# Designing a minibinder against the Shiga toxin A subunit

The binder covers a stretch of β-sheet on the Shiga toxin A subunit, along with part of a neighbouring helix. This surface mixes hydrophobic side chains with polar and charged ones.

Target sequence: METTLFNAISRDFKIDTSKILRNKTTIEIIDTTPISKIYAASLAKIDYDSALAQDKSTISESAYFDSYYEKSAHSLTAKYTYINKEMKKDVFIASSLINKEECSVRFNGYITLSREF

The binder is a largely helical protein of 69 residues, and it starts as: QSRRERVVDILIDVLEENPGLRAKLFKGPGQSIENIASMLRMVAASMTDEEFERFMERVREEFEEELSQ

Predicted starting complex, target first:
Amino acid sequence: METTLFNAISRDFKIDTSKILRNKTTIEIIDTTPISKIYAASLAKIDYDSALAQDKSTISESAYFDSYYEKSAHSLTAKYTYINKEMKKDVFIASSLINKEECSVRFNGYITLSREF
Amino acid sequence: QSRRERVVDILIDVLEENPGLRAKLFKGPGQSIENIASMLRMVAASMTDEEFERFMERVREEFEEELSQ
């Protein structure tokens, strides 16, 4: 999840990542919430509808649903603080789905709280 | 329901009606209104008053830009 967020903010804001002090980056987990059955079904439909034709013949929509709901998927929300060489801070909130096997299964994007660089 | 929660509920309604503003505030693949609402409620619950006011000022600026387009 952190690598996906880092790449996204670098692309979206054209941040020179060589100036970020990686040893000062902090991650604060804000919340972990089980996803609803309705949300899991909506994600399964998206995955199925976007799948290649050969995958549709082998992977059912219910299999995608089970990958989220039967594996107890949770929405993980965390606050990321990046600090540059001038001690300026960029702060983001990002959301991902994780399952009970502790695998990140989907990056859901981010909100910018503040940017000083 | 707290004052901050009411402000967030209004913002969610605005974002549902304004996909351009939604795209400016939220980056990445999880741009469903349900996903965004969940994140906003968690963000509002986790912020200090200063952080929340700063965030809402940024939201207002983005909305003004969106209306000018």

Every structure and outcome described here comes from computational prediction, and none has been measured. Each design makes one or two substitutions in the template, meaning the best binder so far, which at first is the starting sequence.

1. What happens with N35->D + V43->L, both in the binder's third helix? The pair is predicted to destabilize the complex. In the template, N35 hydrogen-bonds to target Y39, while V43 rests on target I93 and L113. The new design cannot be placed on the target reliably, so its contacts are unknown and neither substitution can be singled out. The starting sequence remains the template.

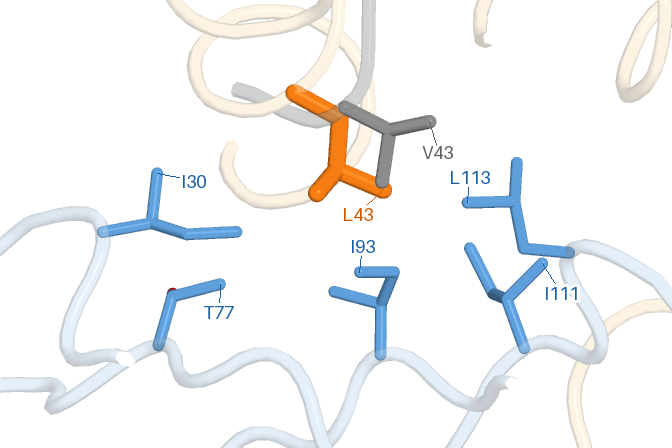
V43->L near target I30, T77, I93, I111 and L113, with the old side chain in gray, the new one in orange and the target's residues in blue. Dashes in these pictures mark polar contacts in a single prediction; the text goes by what most predictions agree on, which may be fewer bonds.

2. Does N35->T, made alone, change anything? Predicted stability stays about the same, and the template is kept. Threonine gives up the hydrogen bond to target Y39 and only grazes that ring, while binder M39 loses contact with target Y110. This suggests that the hydrogen bond contributes little in the starting design.

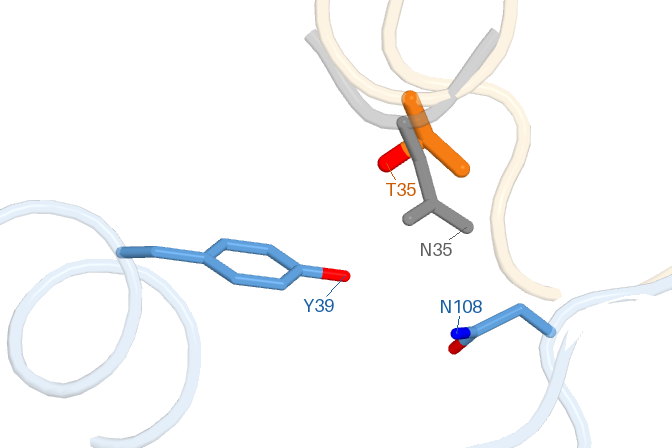
N35->T beside target Y39 and N108.

3. How much difference does V43->I make? It is predicted to stabilize the complex greatly, and this design becomes the template. Isoleucine keeps valine's contacts with target I93 and L113 and also reaches I111. It has the same branching next to the backbone and one more carbon, which probably fills spare room among these hydrophobic strand residues. Elsewhere, binder M47 meets target K79 and binder R54 forms a salt bridge with target E116, although the hydrogen bond from binder N35 to target Y39 is lost.

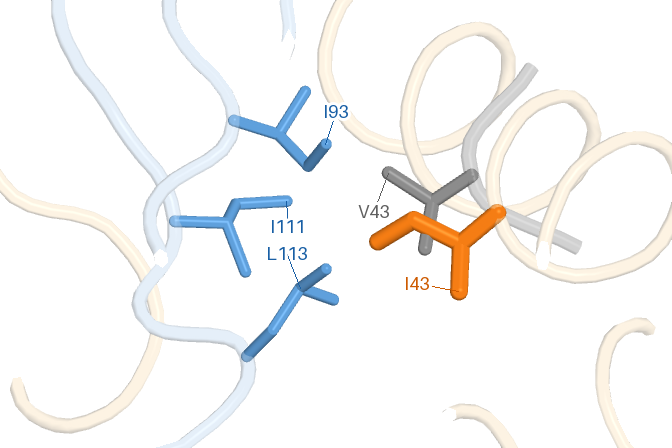
V43->I among target I93, I111 and L113.

4. What about L25->V + F55->S, in the second and fourth helices? Together they are predicted to destabilize the complex severely, so neither is kept. Binder L25 only brushes target Y110, I111 and T112, whereas F55 lies against target I111 and L113. Trading that aromatic ring for a small polar group plausibly strips away hydrophobic packing, but there is no dependable model of the bound design, and the valine may contribute too.

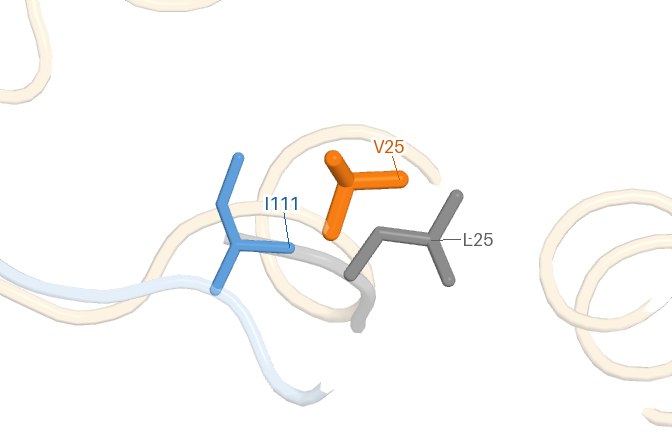
L25->V near target I111.

5. How does the complex respond to M47->W, in the loop after the third helix? The prediction is a large destabilization, and methionine stays. Its flexible side chain fits against target K79 and L113. A broad, rigid indole may be unable to occupy the same space, though the design's position on the target is too uncertain to show a particular clash.

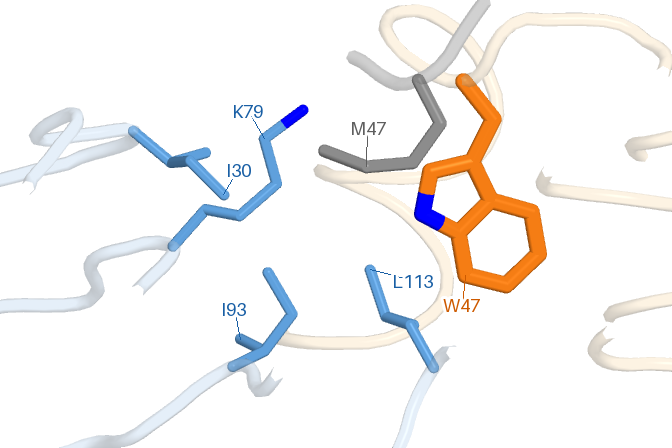
M47->W with target I30, K79, I93 and L113.

6. What comes of M42->I + R58->Y, in the third and fourth helices? This pair is predicted to stabilize the complex, and both substitutions enter the template. Binder I42 touches target I30, D31 and T77, as methionine does, and Y58 takes over arginine's contact with target T112. Binder N35 regains its hydrogen bond to target Y39, while binder F26 loses contact with target Y110. Less flexible side chains may cost less to hold in place, but the contacts give no clear explanation, nor do they show which substitution matters.

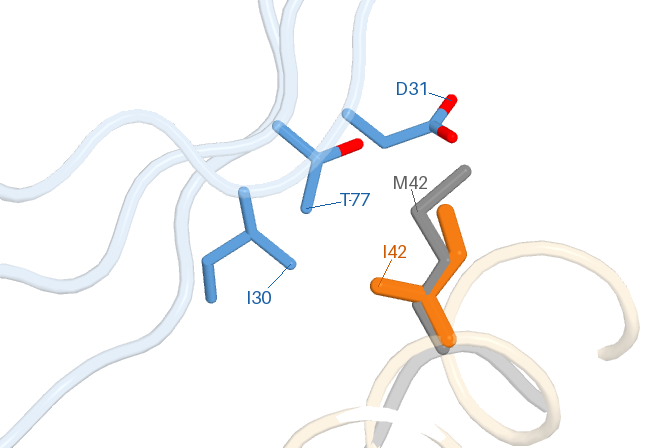
M42->I against target I30, D31 and T77.

7. What does P29->V do in the loop before the third helix? It is predicted to destabilize the complex and is set aside. Proline sits against target F107 and N108, whereas valine makes only glancing contact with those two and with R106. The side chains are similar in size, so the likely difference is proline's ring, which restricts the backbone and may hold the loop against the target strand.

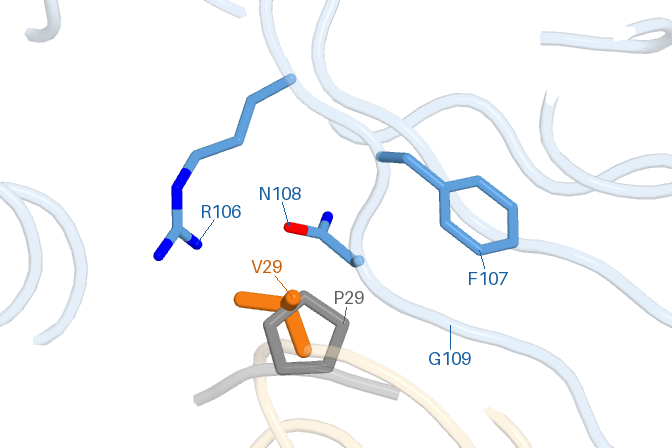
P29->V alongside target R106, F107, N108 and G109.

8. Back in the third helix, how does I43->M fare? Methionine is predicted to destabilize the complex, so isoleucine is retained. The new side chain still meets target I93 and L113 but misses I111, and an added contact between binder S46 and target I30 does not make up the difference. Valine also misses target I111, which supports the idea that this position rewards a shape able to touch all three residues.

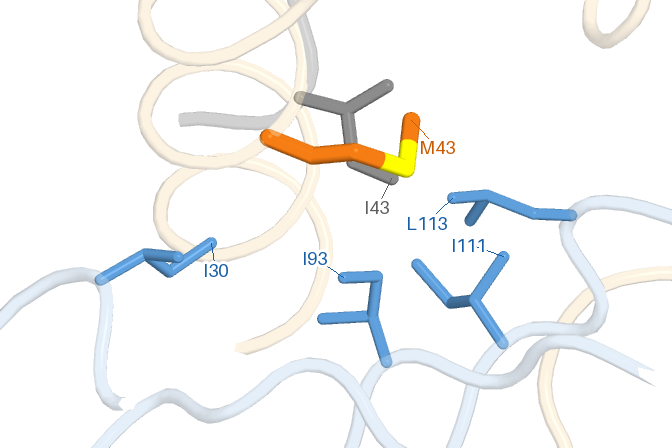
I43->M with target I30, I93, I111 and L113.

9. What if the third helix takes two aromatic rings, M39->F + I42->Y? The design is predicted to destabilize the complex sharply and is dropped. Binder M39 spreads across target I93, A94, S95, Y110 and I111, and of these phenylalanine keeps only S95. Binder Y42 holds on to target I30 and D31 but loses T77. Despite a new hydrogen bond from binder Q31 to the backbone of target N108, one or both rings probably keep the helix from settling onto the sheet.

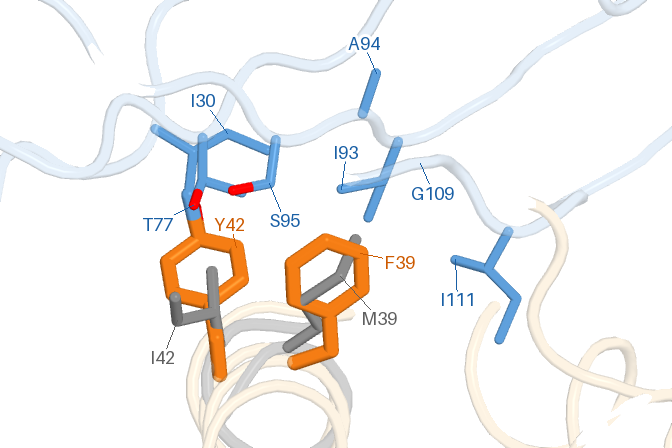
M39->F + I42->Y with target I30, T77, I93, A94, S95, G109 and I111.

10. What is the effect of G30->N + E34->L, in the loop and the third helix that follows it? They are predicted to stabilize the complex, and both are carried forward. Binder G30 scarcely reaches the target, but asparagine hydrogen-bonds to target Y39 and N108, rests against N108 and pairs with it backbone to backbone. Binder E34 has no consistent partner, while leucine lies on I38 and Y39 of the target helix. Binder F26 also recovers its contact with target Y110. An amide suits these polar partners and leucine suits the nonpolar helix surface, so either or both could account for the gain.

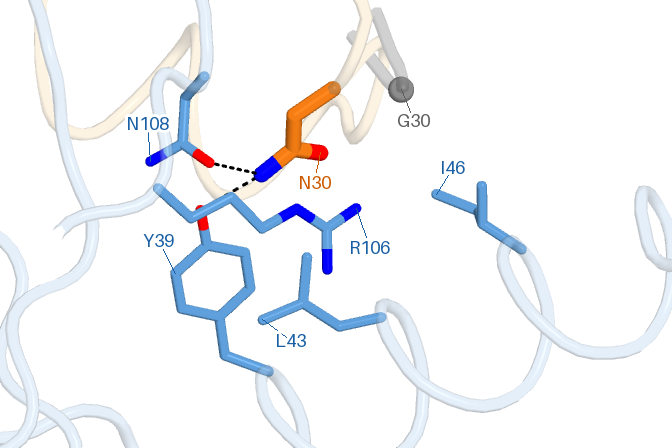
G30->N near target Y39, L43, I46, R106 and N108.

11. Does R54->M, in the fourth helix, shift the balance? It is predicted to leave stability essentially unchanged, and the template keeps arginine. The salt bridge to target E116 gives way to a contact with target S114, and binder M47 picks up target I93. Either the salt bridge is worth little, as is common for charge pairs exposed to water, or the new packing offsets its loss.

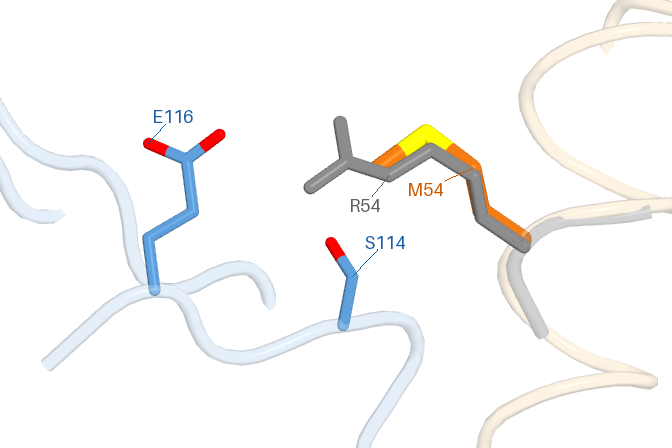
R54->M beside target S114 and E116.

12. Where does K27->G + I42->T lead? It is predicted to destabilize the complex heavily, leaving the template as it is. In the binder's loop, glycine preserves the backbone hydrogen bond to target Y110 but lacks lysine's packing against that residue. In the third helix, threonine keeps target T77 and loses I30 and D31. Binder L34 also parts from target I38 and Y39, and binder N35 swaps a hydrogen bond with target S95 for one with the backbone of N108. A looser loop and a smaller, more polar helix residue may both be responsible.

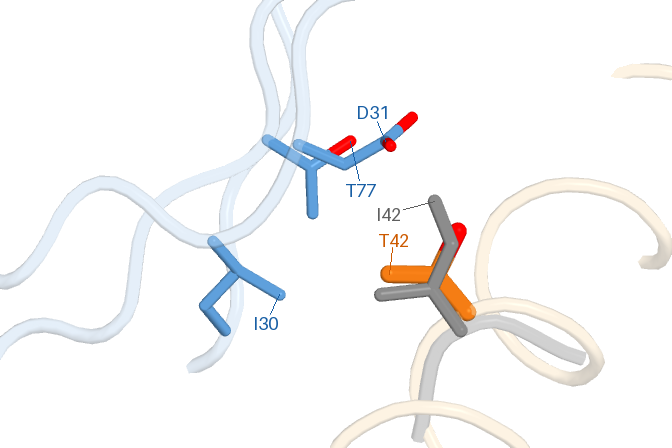
I42->T next to target I30, D31 and T77.

13. How do L25->W + N30->S compare with the template? They are predicted to destabilize the complex markedly and are not adopted. Tryptophan, like leucine, only skims the target. Serine keeps asparagine's links to target N108 but hydrogen-bonds to target R106 in place of Y39. Further away, binder M39, L40 and M47 lose target Y110, I111 and K79 respectively, though M47 gains target L113. The bulky tryptophan may disturb the binder's own packing, but its effect cannot be separated from the serine's.

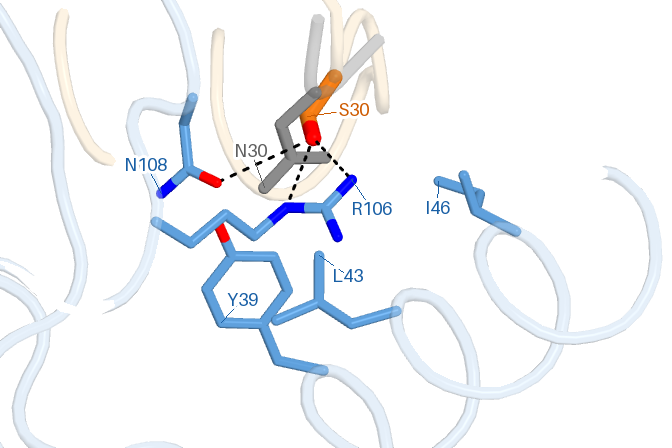
N30->S with target Y39, L43, I46, R106 and N108.

14. And N30->K on its own? Lysine is predicted to destabilize the complex, so asparagine stays. The longer side chain reaches target I46, and there is a backbone hydrogen bond to target R106, but asparagine's bonds to target Y39 and N108 disappear. Binder Q31 now bonds to the backbone of target N108, while binder F26 loses target Y110. A short amide that both donates and accepts hydrogen bonds appears to fit this site better than a long, charged chain.

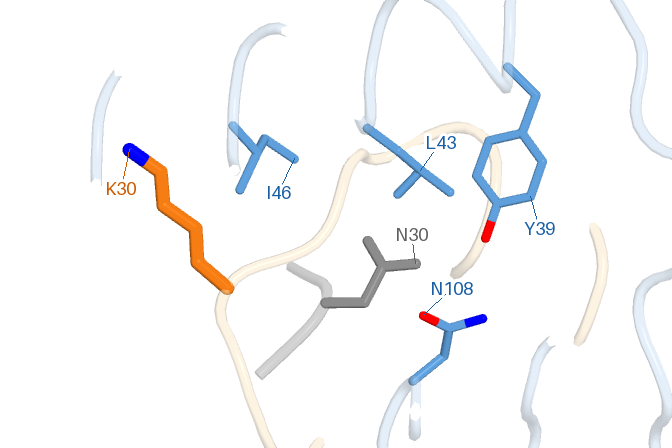
N30->K near target Y39, L43, I46 and N108.

15. What follows from I43->N + E51->K, in the third and fourth helices? A strong destabilization is predicted, and both are discarded. No trustworthy bound arrangement emerges, so any explanation rests on the template. There, asparagine would put a polar amide among target I93, I111 and L113, and lysine would replace the salt bridge to target K79 with a pair of like charges. Either could be costly.

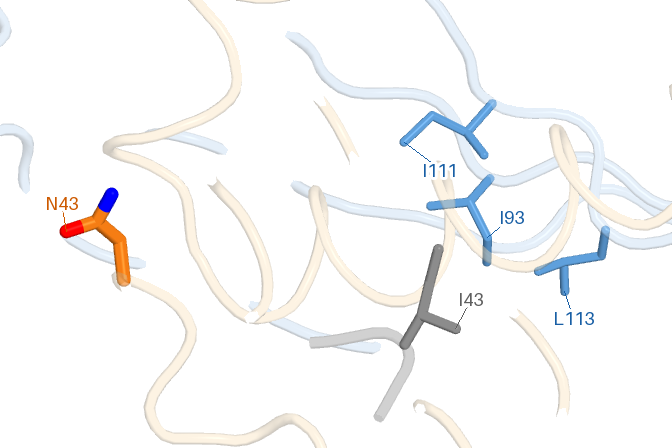
I43->N laid onto the template's pose, with target I93, I111 and L113.

16. What does E51->Y do by itself? It is predicted to destabilize the complex, and glutamate is kept. Tyrosine gives up the salt bridge with target K79 and lies against target V91 and S114 instead. Binder M47 gains a contact with target L113, and binder R54 a hydrogen bond to target S114. The charge pair seems to be worth more than these additions, in contrast to the replaceable one at binder position 54.

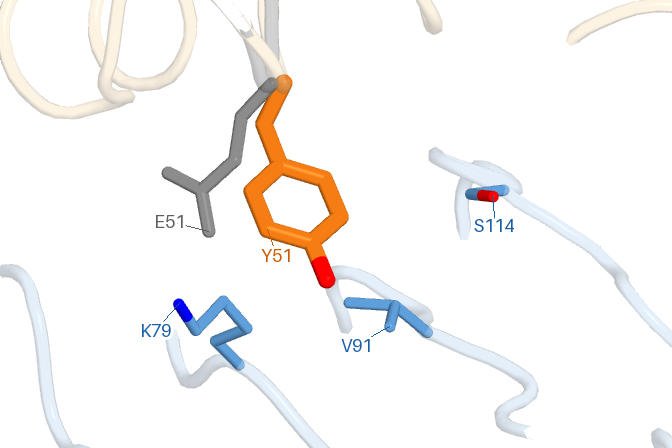
E51->Y with target K79, V91 and S114.

17. How does the third helix take L40->W + I42->V? The pair is predicted to destabilize the complex and is not carried forward. Binder position 40 still touches target I111, and position 42 still touches target I30, D31 and T77. Binder N35 loses its hydrogen bond to target S95 while meeting N108, and binder M47 gains target L113. With the direct partners unchanged, the contacts do not readily explain the result.

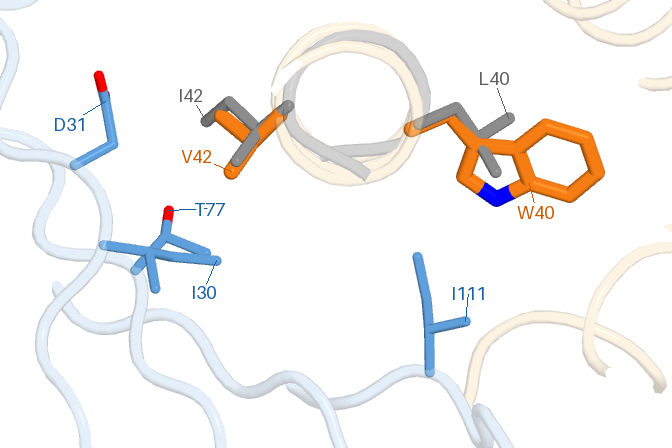
L40->W + I42->V against target I30, D31, T77 and I111.

18. What is the result of F55->V in the fourth helix? Valine is predicted to destabilize the complex, so phenylalanine remains. The smaller side chain keeps target L113 but no longer reaches I111. Binder L40 and I43 lose target I111 as well, and binder M39 loses target Y110. New contacts from binder N35 to target N108 and from binder E51 to target L113 do not compensate. The ring probably both covers the target and supports the hydrophobic side chains around it.

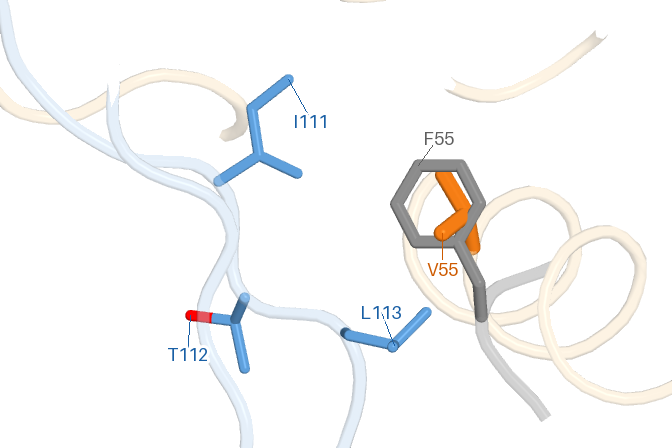
F55->V beside target I111, T112 and L113.

The best binder overall is design 10, which carries G30->N + E34->L + M42->I + V43->I + R58->Y relative to the start. It is predicted to form a much more stable complex than the starting design, and its interface is modelled with confidence.

Final sequence: QSRRERVVDILIDVLEENPGLRAKLFKGPNQSILNIASMLRIIAASMTDEEFERFMEYVREEFEEELSQ

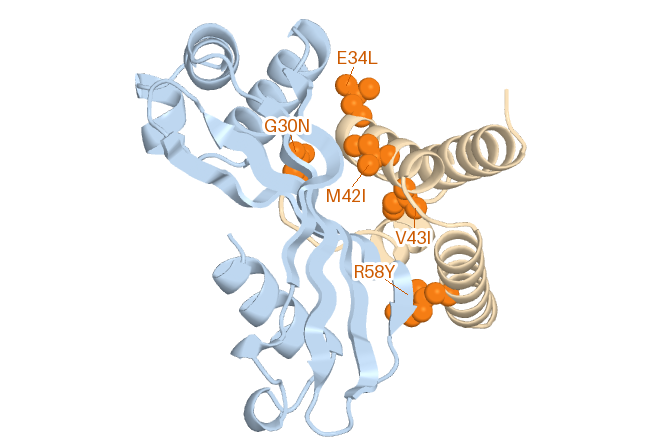
The whole final complex, with the target in pale blue, the binder in pale orange and the side chains that differ from the start as orange spheres.

Against this target, the predictions favor a closely fitted hydrophobic cluster over target I93, I111 and L113. Isoleucine at binder position 43 has the clearest support, outperforming both valine and methionine, and phenylalanine is preferred to valine at position 55. Binder M39 and L40 complete the cluster, with I42 nearby on target I30, D31 and T77, although these three positions are varied only in pairs.

Around that centre, the predictions favor a binder loop that follows the target strand from F107 to Y110, with backbone hydrogen bonds from positions 27 and 30, proline at 29, and an asparagine side chain at 30 bridging target Y39 and N108. They also favor glutamate at binder position 51, opposite target K79. Binder L34 on the target helix and Y58 on target T112 belong to favorable pairs, so their separate worth is unknown. Binder positions 35 and 54 look more tolerant, accepting threonine and methionine respectively.

The predictions argue against a bulky ring at binder position 47, lysine at 30, and giving up the proline at 29 or the negative charge at 51. Less directly, paired substitutions warn against polar side chains in the hydrophobic cluster, glycine at 27, and aromatic rings at 25, 39, 40 or 42. On this surface, the shape of a hydrophobic side chain appears to count for more than its bulk.